# Reading a nanobody interface, mutant by mutant

The target is a CHC2 zinc finger domain-containing protein from Eubacterium callanderi.

Target sequence: MTTKEKADLIKASLTMRELLGMYGLARNSRHNRIPCPIHDGKDRNFSFTDFGFKCFVCGAEGGLVHFVELYRGLSFEAALEEINGRFRLWEDYPELESVESSRNQHKKDS

Starting nanobody: EVQLQASGGGLVQAGGSLRLSCAASGSFFGDLILAWYRQSPGKERELVAKSVGGFTYEADSVKGRFTISNDAAKNTVDLQMNSLKPEDTAVYYCNAREGGAYGTSFDGDEVWGQGTQVTVSS

Computed backbone of the complex, before any changes:
Amino acid sequence: MTTKEKADLIKASLTMRELLGMYGLARNSRHNRIPCPIHDGKDRNFSFTDFGFKCFVCGAEGGLVHFVELYRGLSFEAALEEINGRFRLWEDYPELESVESSRNQHKKDS
Amino acid sequence: EVQLQASGGGLVQAGGSLRLSCAASGSFFGDLILAWYRQSPGKERELVAKSVGGFTYEADSVKGRFTISNDAAKNTVDLQMNSLKPEDTAVYYCNAREGGAYGTSFDGDEVWGQGTQVTVSS
Repeated sequence: MTTKEKADLIKASLTMRELLGMYGLARNSRHNRIPCPIHDGKDRNFSFTDFGFKCFVCGAEGGLVHFVELYRGLSFEAALEEINGRFRLWEDYPELESVESSRNQHKKDS
Repeated sequence: EVQLQASGGGLVQAGGSLRLSCAASGSFFGDLILAWYRQSPGKERELVAKSVGGFTYEADSVKGRFTISNDAAKNTVDLQMNSLKPEDTAVYYCNAREGGAYGTSFDGDEVWGQGTQVTVSS
């Protein structure tokens, strides 16, 4: 799959809340507002929709993939692969003999 | 600028079908993120289905009954609603957002269509 197709699949498959959940964020955000994880703010100035986010203090904004770029300090391609590592959207198992090890790598501990 | 034209709402008996259509027009055909939302009285607007770059999603509450499809040549997204239930009664809204693969805007390029009423009688 191309980089564009991977990004499109992520946007089609996940909401912003689900994405934030992979980092333990937004679990109790009843109005789609949390303290900003990008500038490590304390007030609920990070707002999100189904498709994206904006912090009204630091100005960080973007879509699902861009959040991971900013939060993790990753390139765009690395952010795509980190999201896929959690959600397995474009599953590509080059070797089935290591499936159990790969599954443990993708399991959520909580 | 992007403009949305929604159609297809109406009154239908439970078990029936309706097809909603949302045509997006403007200068950014092919790169739009298109979605259907619905809002029942006294509830928040909820995502029903979306289409991004030929990939589609339907919410769990409607999966298997509703099917989103798009026609890239016409830049439209349709919502085929089958096996309708009274609980599906709502105003349905189409939504478009420019974003393509790298969507970067929170709210500045988002457009809402006018709502279309779907009423499912028992």

Residues are numbered sequentially along each chain, without an antibody numbering scheme. All structures here are predicted, and each binding outcome is computed from them rather than measured.

The target site includes a helical stretch carrying K4, E5, D8, K11 and A12, and a strand-and-loop surface from S47 to F56. Along the helix, the binder's V52 and F55 rest against target side chains, while its K50 hydrogen-bonds to the backbone of target K11 and L14. On the other surface, binder I33 and R97 meet target F51, framework Y37 hydrogen-bonds to target D50, and binder F106 lies across the strands.

Each mutant is compared with the baseline, the best design so far. All mutations are in the binder.

## 1. K50E and Y57I

Q: What happens when CDR2 takes K50E and Y57I together?

A: The mutant is expected to be a far weaker binder, so the starting design stays. Binder K50 donates hydrogen bonds to the target backbone at K11 and L14 and lies against A12 and F51, whereas binder Y57 only grazes A12. Glutamate cannot donate those bonds, making K50E the likelier cause, but the mutations are not separated and the mutant has no reliable modelled position.

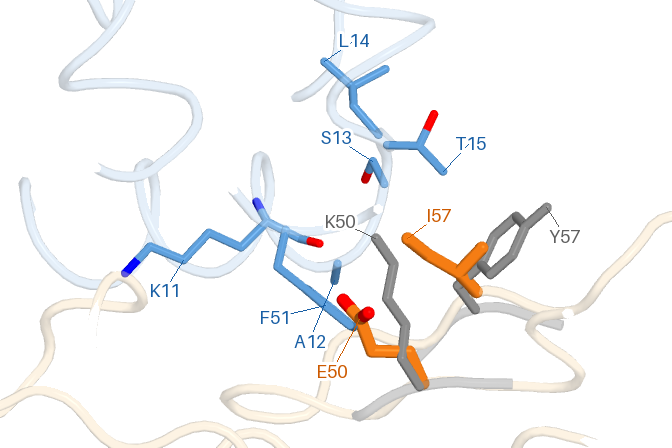
K50E and Y57I overlaid on the earlier pose near target K11, A12, L14 and F51, with old side chains gray, new ones orange and target residues blue. These views use one predicted model apiece and draw its polar contacts as dashes; the discussion ignores those that don't recur across predictions.

## 2. F106Y

Q: Does adding a hydroxyl in CDR3, through F106Y, matter?

A: Predicted binding is about the same, and the baseline stands. Both rings cover target S47, F48, T49, F53 and K54. Tyrosine adds a hydrogen bond to S47 and trades contact with target G52 for F56. The new bond may only repay the cost of taking the hydroxyl out of water.

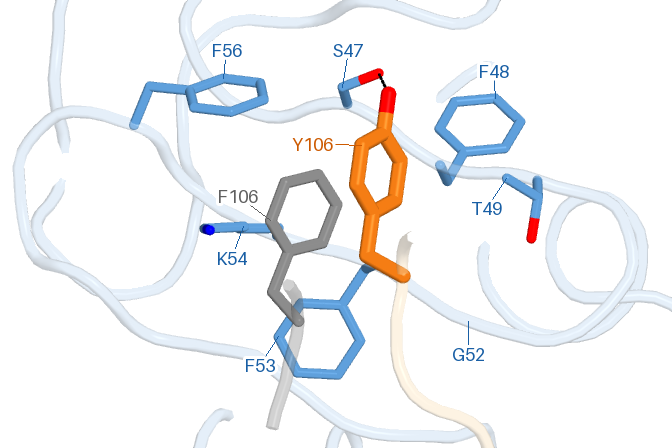
F106Y beside target S47, F48, F53, K54 and F56.

## 3. Y102R

Q: How does Y102R, which swaps a CDR3 ring for a positive charge, fare?

A: It underperforms in silico and is dropped. Binder Y102 rests against target F76, while the arginine mutant cannot be placed with confidence. Losing that aromatic pairing may matter in this particular baseline, though without a dependable structure the cause stays open.

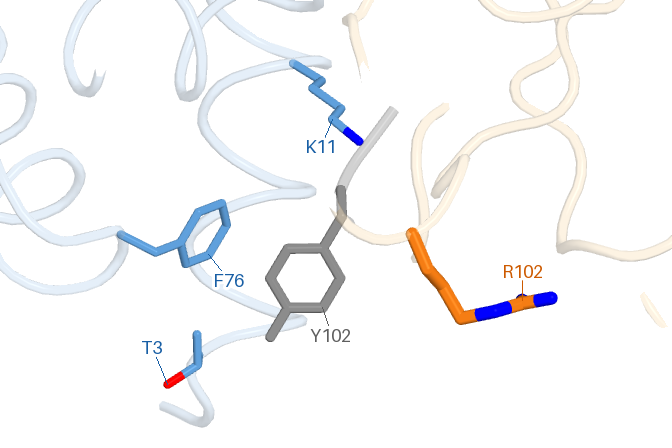
Y102R overlaid on the earlier pose, with target T3, K11 and F76.

## 4. Y57K

Q: What does Y57K do in CDR2?

A: It is predicted to strengthen binding and enters the baseline. The tyrosine brushes target A12, and the lysine brushes A12 and S13. These faint contacts do not explain the gain. One possibility is that a positive charge suits the exposed backbone carbonyls at the end of the target helix.

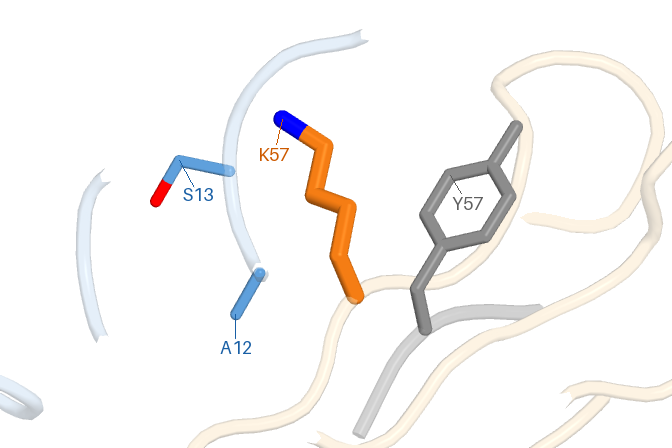
Y57K next to target A12 and S13.

## 5. F55M and R97K

Q: What follows from F55M in CDR2 with R97K in CDR3?

A: The pair is predicted to diminish binding sharply, and neither is kept. In the baseline, F55 lies along target E5, D8 and L9, and binder R97 leans on target F51. The mutant yields no trustworthy pose. Although hydrophobicity and charge are preserved, each mutation removes a flat group, so shape may matter at either position or both.

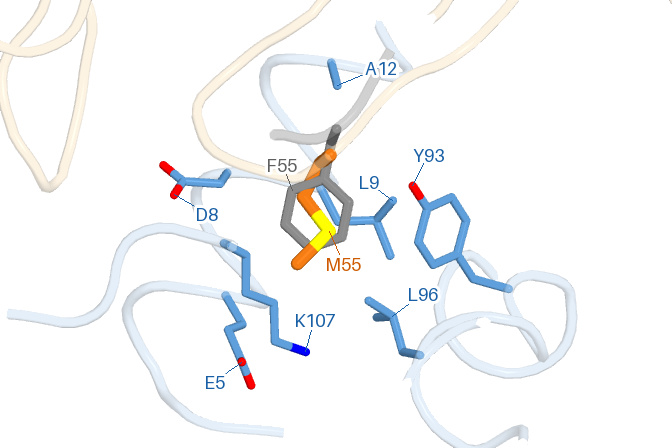
F55M with target E5, D8, L9 and Y93.

## 6. Y102R and F106Y

Q: With K57 in place, how do Y102R and F106Y behave together in CDR3?

A: The mutant roughly matches the baseline in silico and is not adopted. Binder position 102 gives up target F76 and a backbone hydrogen bond with G63, leaving a light touch on H66. Binder Y106 again bonds to target S47, and binder K57 settles against target S13. The tyrosine at 102 therefore seems dispensable in some sequence contexts.

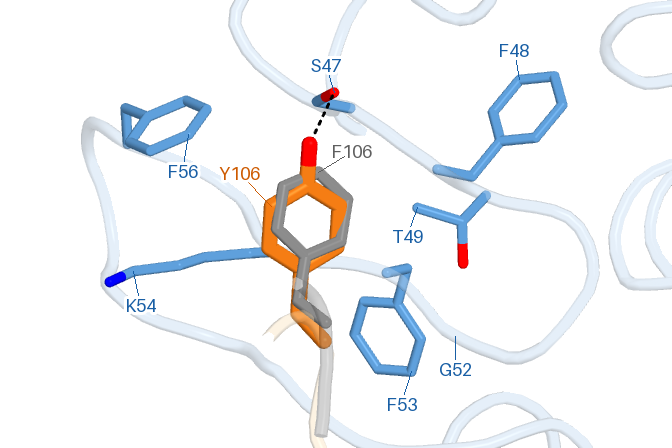
F106Y among target S47, T49, F53, K54 and F56.

## 7. D31N, V52A and F55V

Q: What is the effect of D31N in CDR1 alongside V52A and F55V in CDR2?

A: This combination is predicted to weaken binding greatly, leaving the baseline unchanged. Binder D31 forms a salt bridge with target K4, though it also sits near the negative D8. Binder V52 covers target D8, K11 and A12, and binder F55 covers the adjoining helix surface. No convincing pose emerges for the mutant. Losing a charge and shrinking both hydrophobic side chains plausibly loosens the hold on the helix, but the blame cannot be divided.

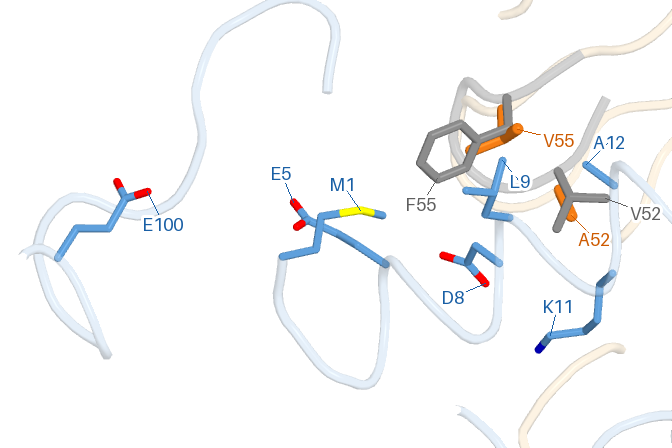
F55V and V52A with target E5, D8, L9, K11 and A12.

## 8. I33W, K57M and F106T

Q: What if each CDR changes, through I33W, K57M and F106T?

A: A much weaker binder is expected, and all three are discarded. The mutant's placement is uncertain, so only the old contacts offer clues. Tryptophan may crowd target F51 where I33 fits, methionine removes the lysine favored earlier, and threonine is probably too small to replace F106 across the target strands. Any of these could contribute.

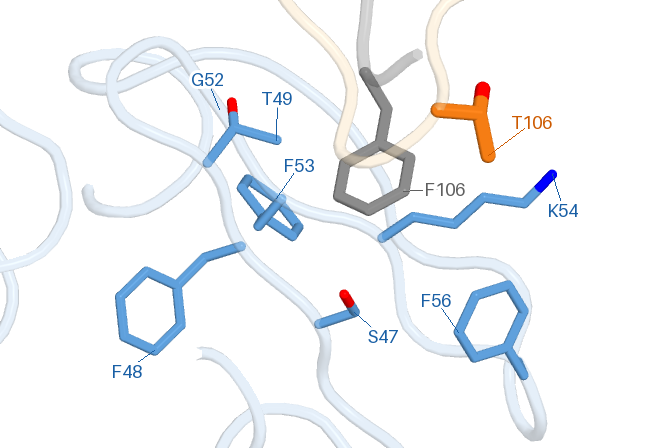
F106T with target S47, F48, T49, F53 and K54.

## 9. V52L and T56V

Q: How does CDR2 respond to V52L and T56V?

A: The mutant underperforms in silico, so the baseline holds. Binder V52 touches target D8, K11 and A12, but leucine keeps only K11. Binder position 56 loses its glancing contact with A12, although K57 gains packing against target S13. The longer leucine may fit the helix poorly, but T56V could share responsibility.

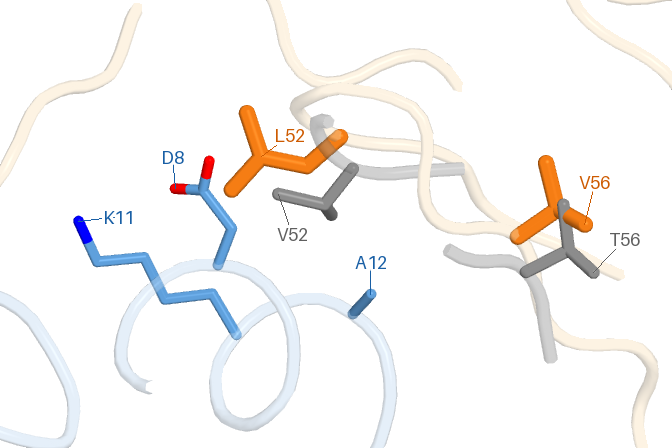
V52L and T56V near target D8, K11 and A12.

## 10. R97N, G100N and G103E

Q: Where do the CDR3 mutations R97N, G100N and G103E lead?

A: Computed binding is essentially unchanged, and none carries forward. Binder N97 still meets target F51, so arginine is not the only residue that can, and N100 retains the backbone hydrogen bond to target K11. Binder E103 presses on target G63, which glycine only skims, and forms a salt bridge with K11. Meanwhile, binder D31 loses both its bridge to target K4 and its proximity to D8. These changes may cancel.

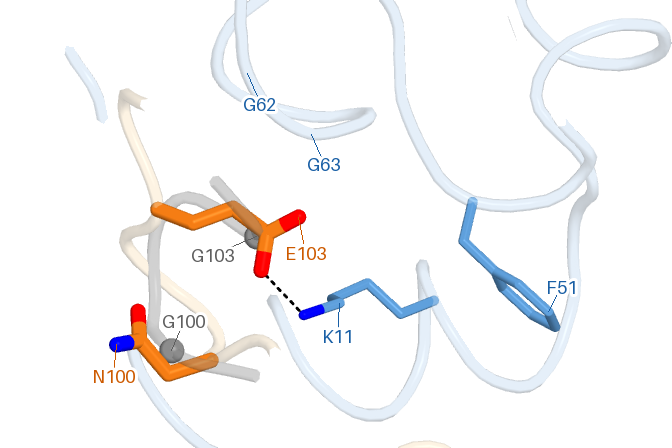
G103E and G100N with target K11, F51, G62 and G63.

## 11. G54R, Y102E and G103A

Q: What comes of G54R in CDR2 plus Y102E and G103A in CDR3?

A: Together they are predicted to boost binding, and all three join the baseline. Where glycine makes no lasting contact, R54 forms salt bridges with target E5 and E95. Binder E102 and A103 make no stable contacts, giving up those with target F76 and G63, while binder K57 closes against target S13. Arginine reaching an acidic patch is the most plausible explanation, though this mutant does not isolate it.

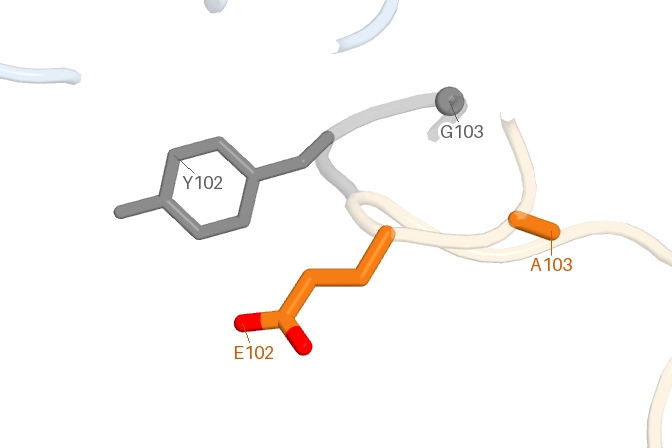
Y102E and G103A, with the old binder overlaid on the new pose and no target residue near enough to draw.

## 12. F106Y

Q: Does F106Y alone behave any differently in this baseline's CDR3?

A: Again it leaves predicted binding about level, and F106 stays. Tyrosine keeps the contacts with target S47, F48, T49 and K54, adds F53 and F56, and hydrogen-bonds to S47. Extra contacts need not bring a computed advantage.

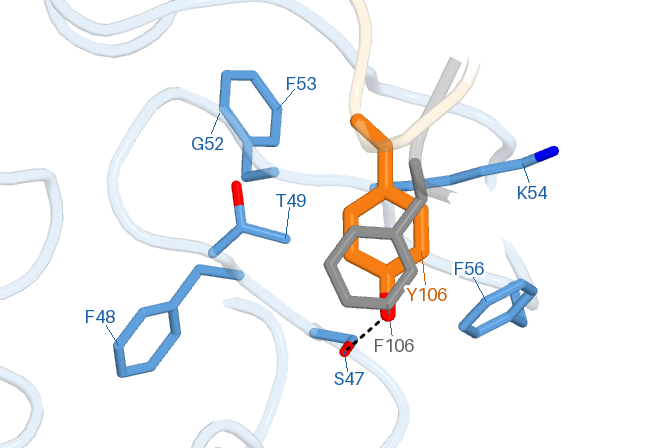
F106Y against target S47, F48, T49, F53 and F56.

## 13. R54N and F106L

Q: What about R54N in CDR2 combined with F106L in CDR3?

A: This mutant is expected to be a weaker binder and is set aside. The short, neutral asparagine loses the salt bridges to target E5 and E95. Leucine touches target K54 and F56 but leaves S47, F48 and T49. The result fits a preference for a long positive side chain at binder position 54 and a ring at 106, without showing which matters more.

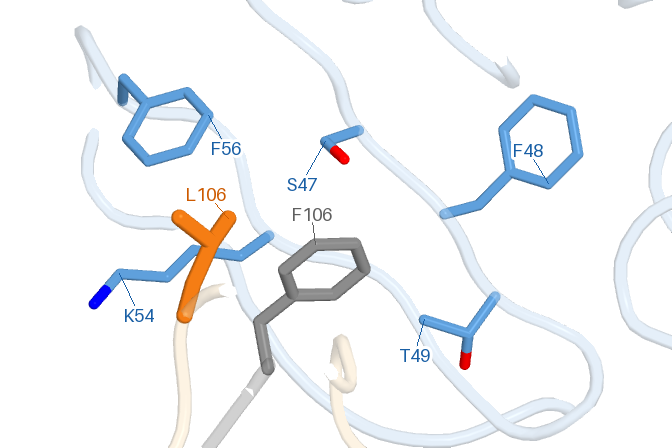
F106L with target S47, F48, T49, K54 and F56.

## 14. A35N and G53Y

Q: How do A35N in CDR1 and G53Y in CDR2 affect the design?

A: They are predicted to weaken binding and are not retained. Binder position 35 loses its faint touch on target F51. Binder Y53 lies against target E5 and D8 and hydrogen-bonds to D8, which glycine hardly reaches.

However, the whole nanobody shifts. Its I33 moves from target F51 to D8, its Y37 loses target D50, its K50 trades the bond to target K11 for one to S13, and its V52 picks up target L9. The added bulk may push the binder out of a more favorable arrangement.

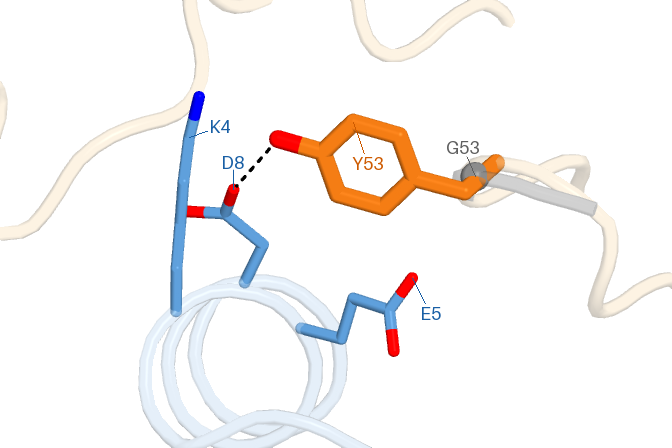
G53Y near target K4, E5 and D8, with the old binder overlaid on the new pose.

## 15. G99N and A101L

Q: What results from G99N and A101L in CDR3?

A: The mutant outperforms the baseline in silico and replaces it. Binder G99 has no persistent contact, whereas N99 hydrogen-bonds to target D8 and K11. Binder position 101 merely exchanges light contact with target K11 and G63 for F76, and binder K57 loses its packing on target S13. An amide can donate to an acid and accept from a lysine, so N99 is the likelier contributor, although it is not tested alone.

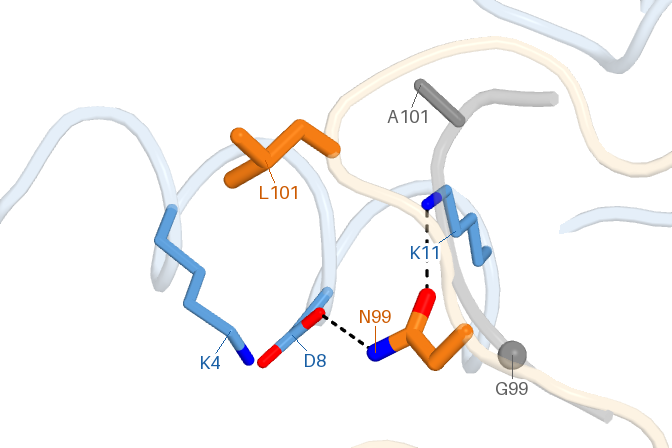
A101L and G99N with target K4, D8 and K11.

## 16. V52A, E102Y and F106Y

Q: What happens with V52A in CDR2 and E102Y and F106Y in CDR3?

A: Expected binding stays about the same, and the baseline remains. Alanine keeps valine's contacts with target D8, K11 and A12. Binder Y102 regains target F76, Y106 adds its bond to target S47, and K57 again rests on target S13, all without net benefit. Tolerance of V52A here hints that F55V or D31N matters more in mutant 7, though the backgrounds differ.

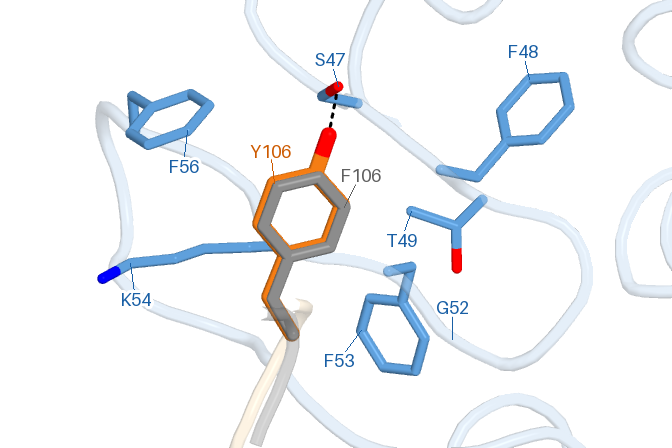
F106Y alongside target S47, F48, F53, K54 and F56.

## The resulting design

The best design is mutant 15, which carries G54R, Y57K, G99N, A101L, Y102E and G103A. It is expected to be a far stronger binder than the start, and its interface is modelled with confidence.

Final sequence: EVQLQASGGGLVQAGGSLRLSCAASGSFFGDLILAWYRQSPGKERELVAKSVGRFTKEADSVKGRFTISNDAAKNTVDLQMNSLKPEDTAVYYCNARENGLEATSFDGDEVWGQGTQVTVSS

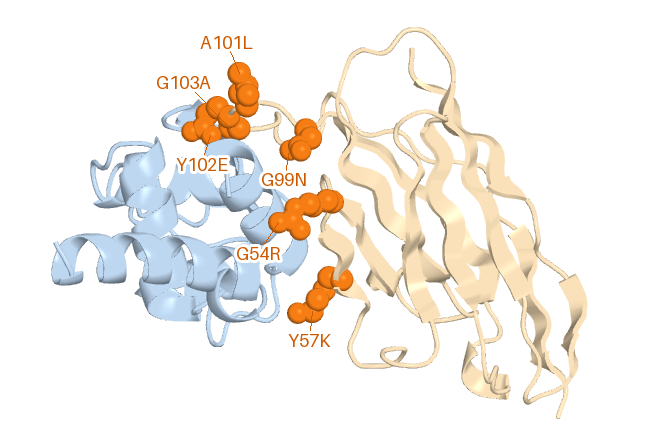
The final complex, with the target pale blue, the binder pale orange and side chains that differ from the start as orange spheres.

## What this target wants

Along the target helix, the predictions favor complementary polar groups: binder R54 for target E5 and nearby E95, binder N99 for target D8 and K11, and binder K50 for the backbone at the helix end. These surround a compact residue at binder position 52 and an aromatic ring at 55. Lysine at 57 is the only gain isolated by a single mutation, though its contacts do not explain it.

On the strand-and-loop surface, the predictions favor phenylalanine or tyrosine at binder position 106, with I33 against target F51 and Y37 bonded to target D50. Binder positions 102 and 103 accept varied chemistry, depending on context.

The changes to avoid, inferred from combined mutants, are an acid at binder position 50, added bulk at 33, 52 or 53, and loss of the charge at 54 or the rings at 55 and 106. Overall, the predictions favor new polar contacts that leave the existing pose intact.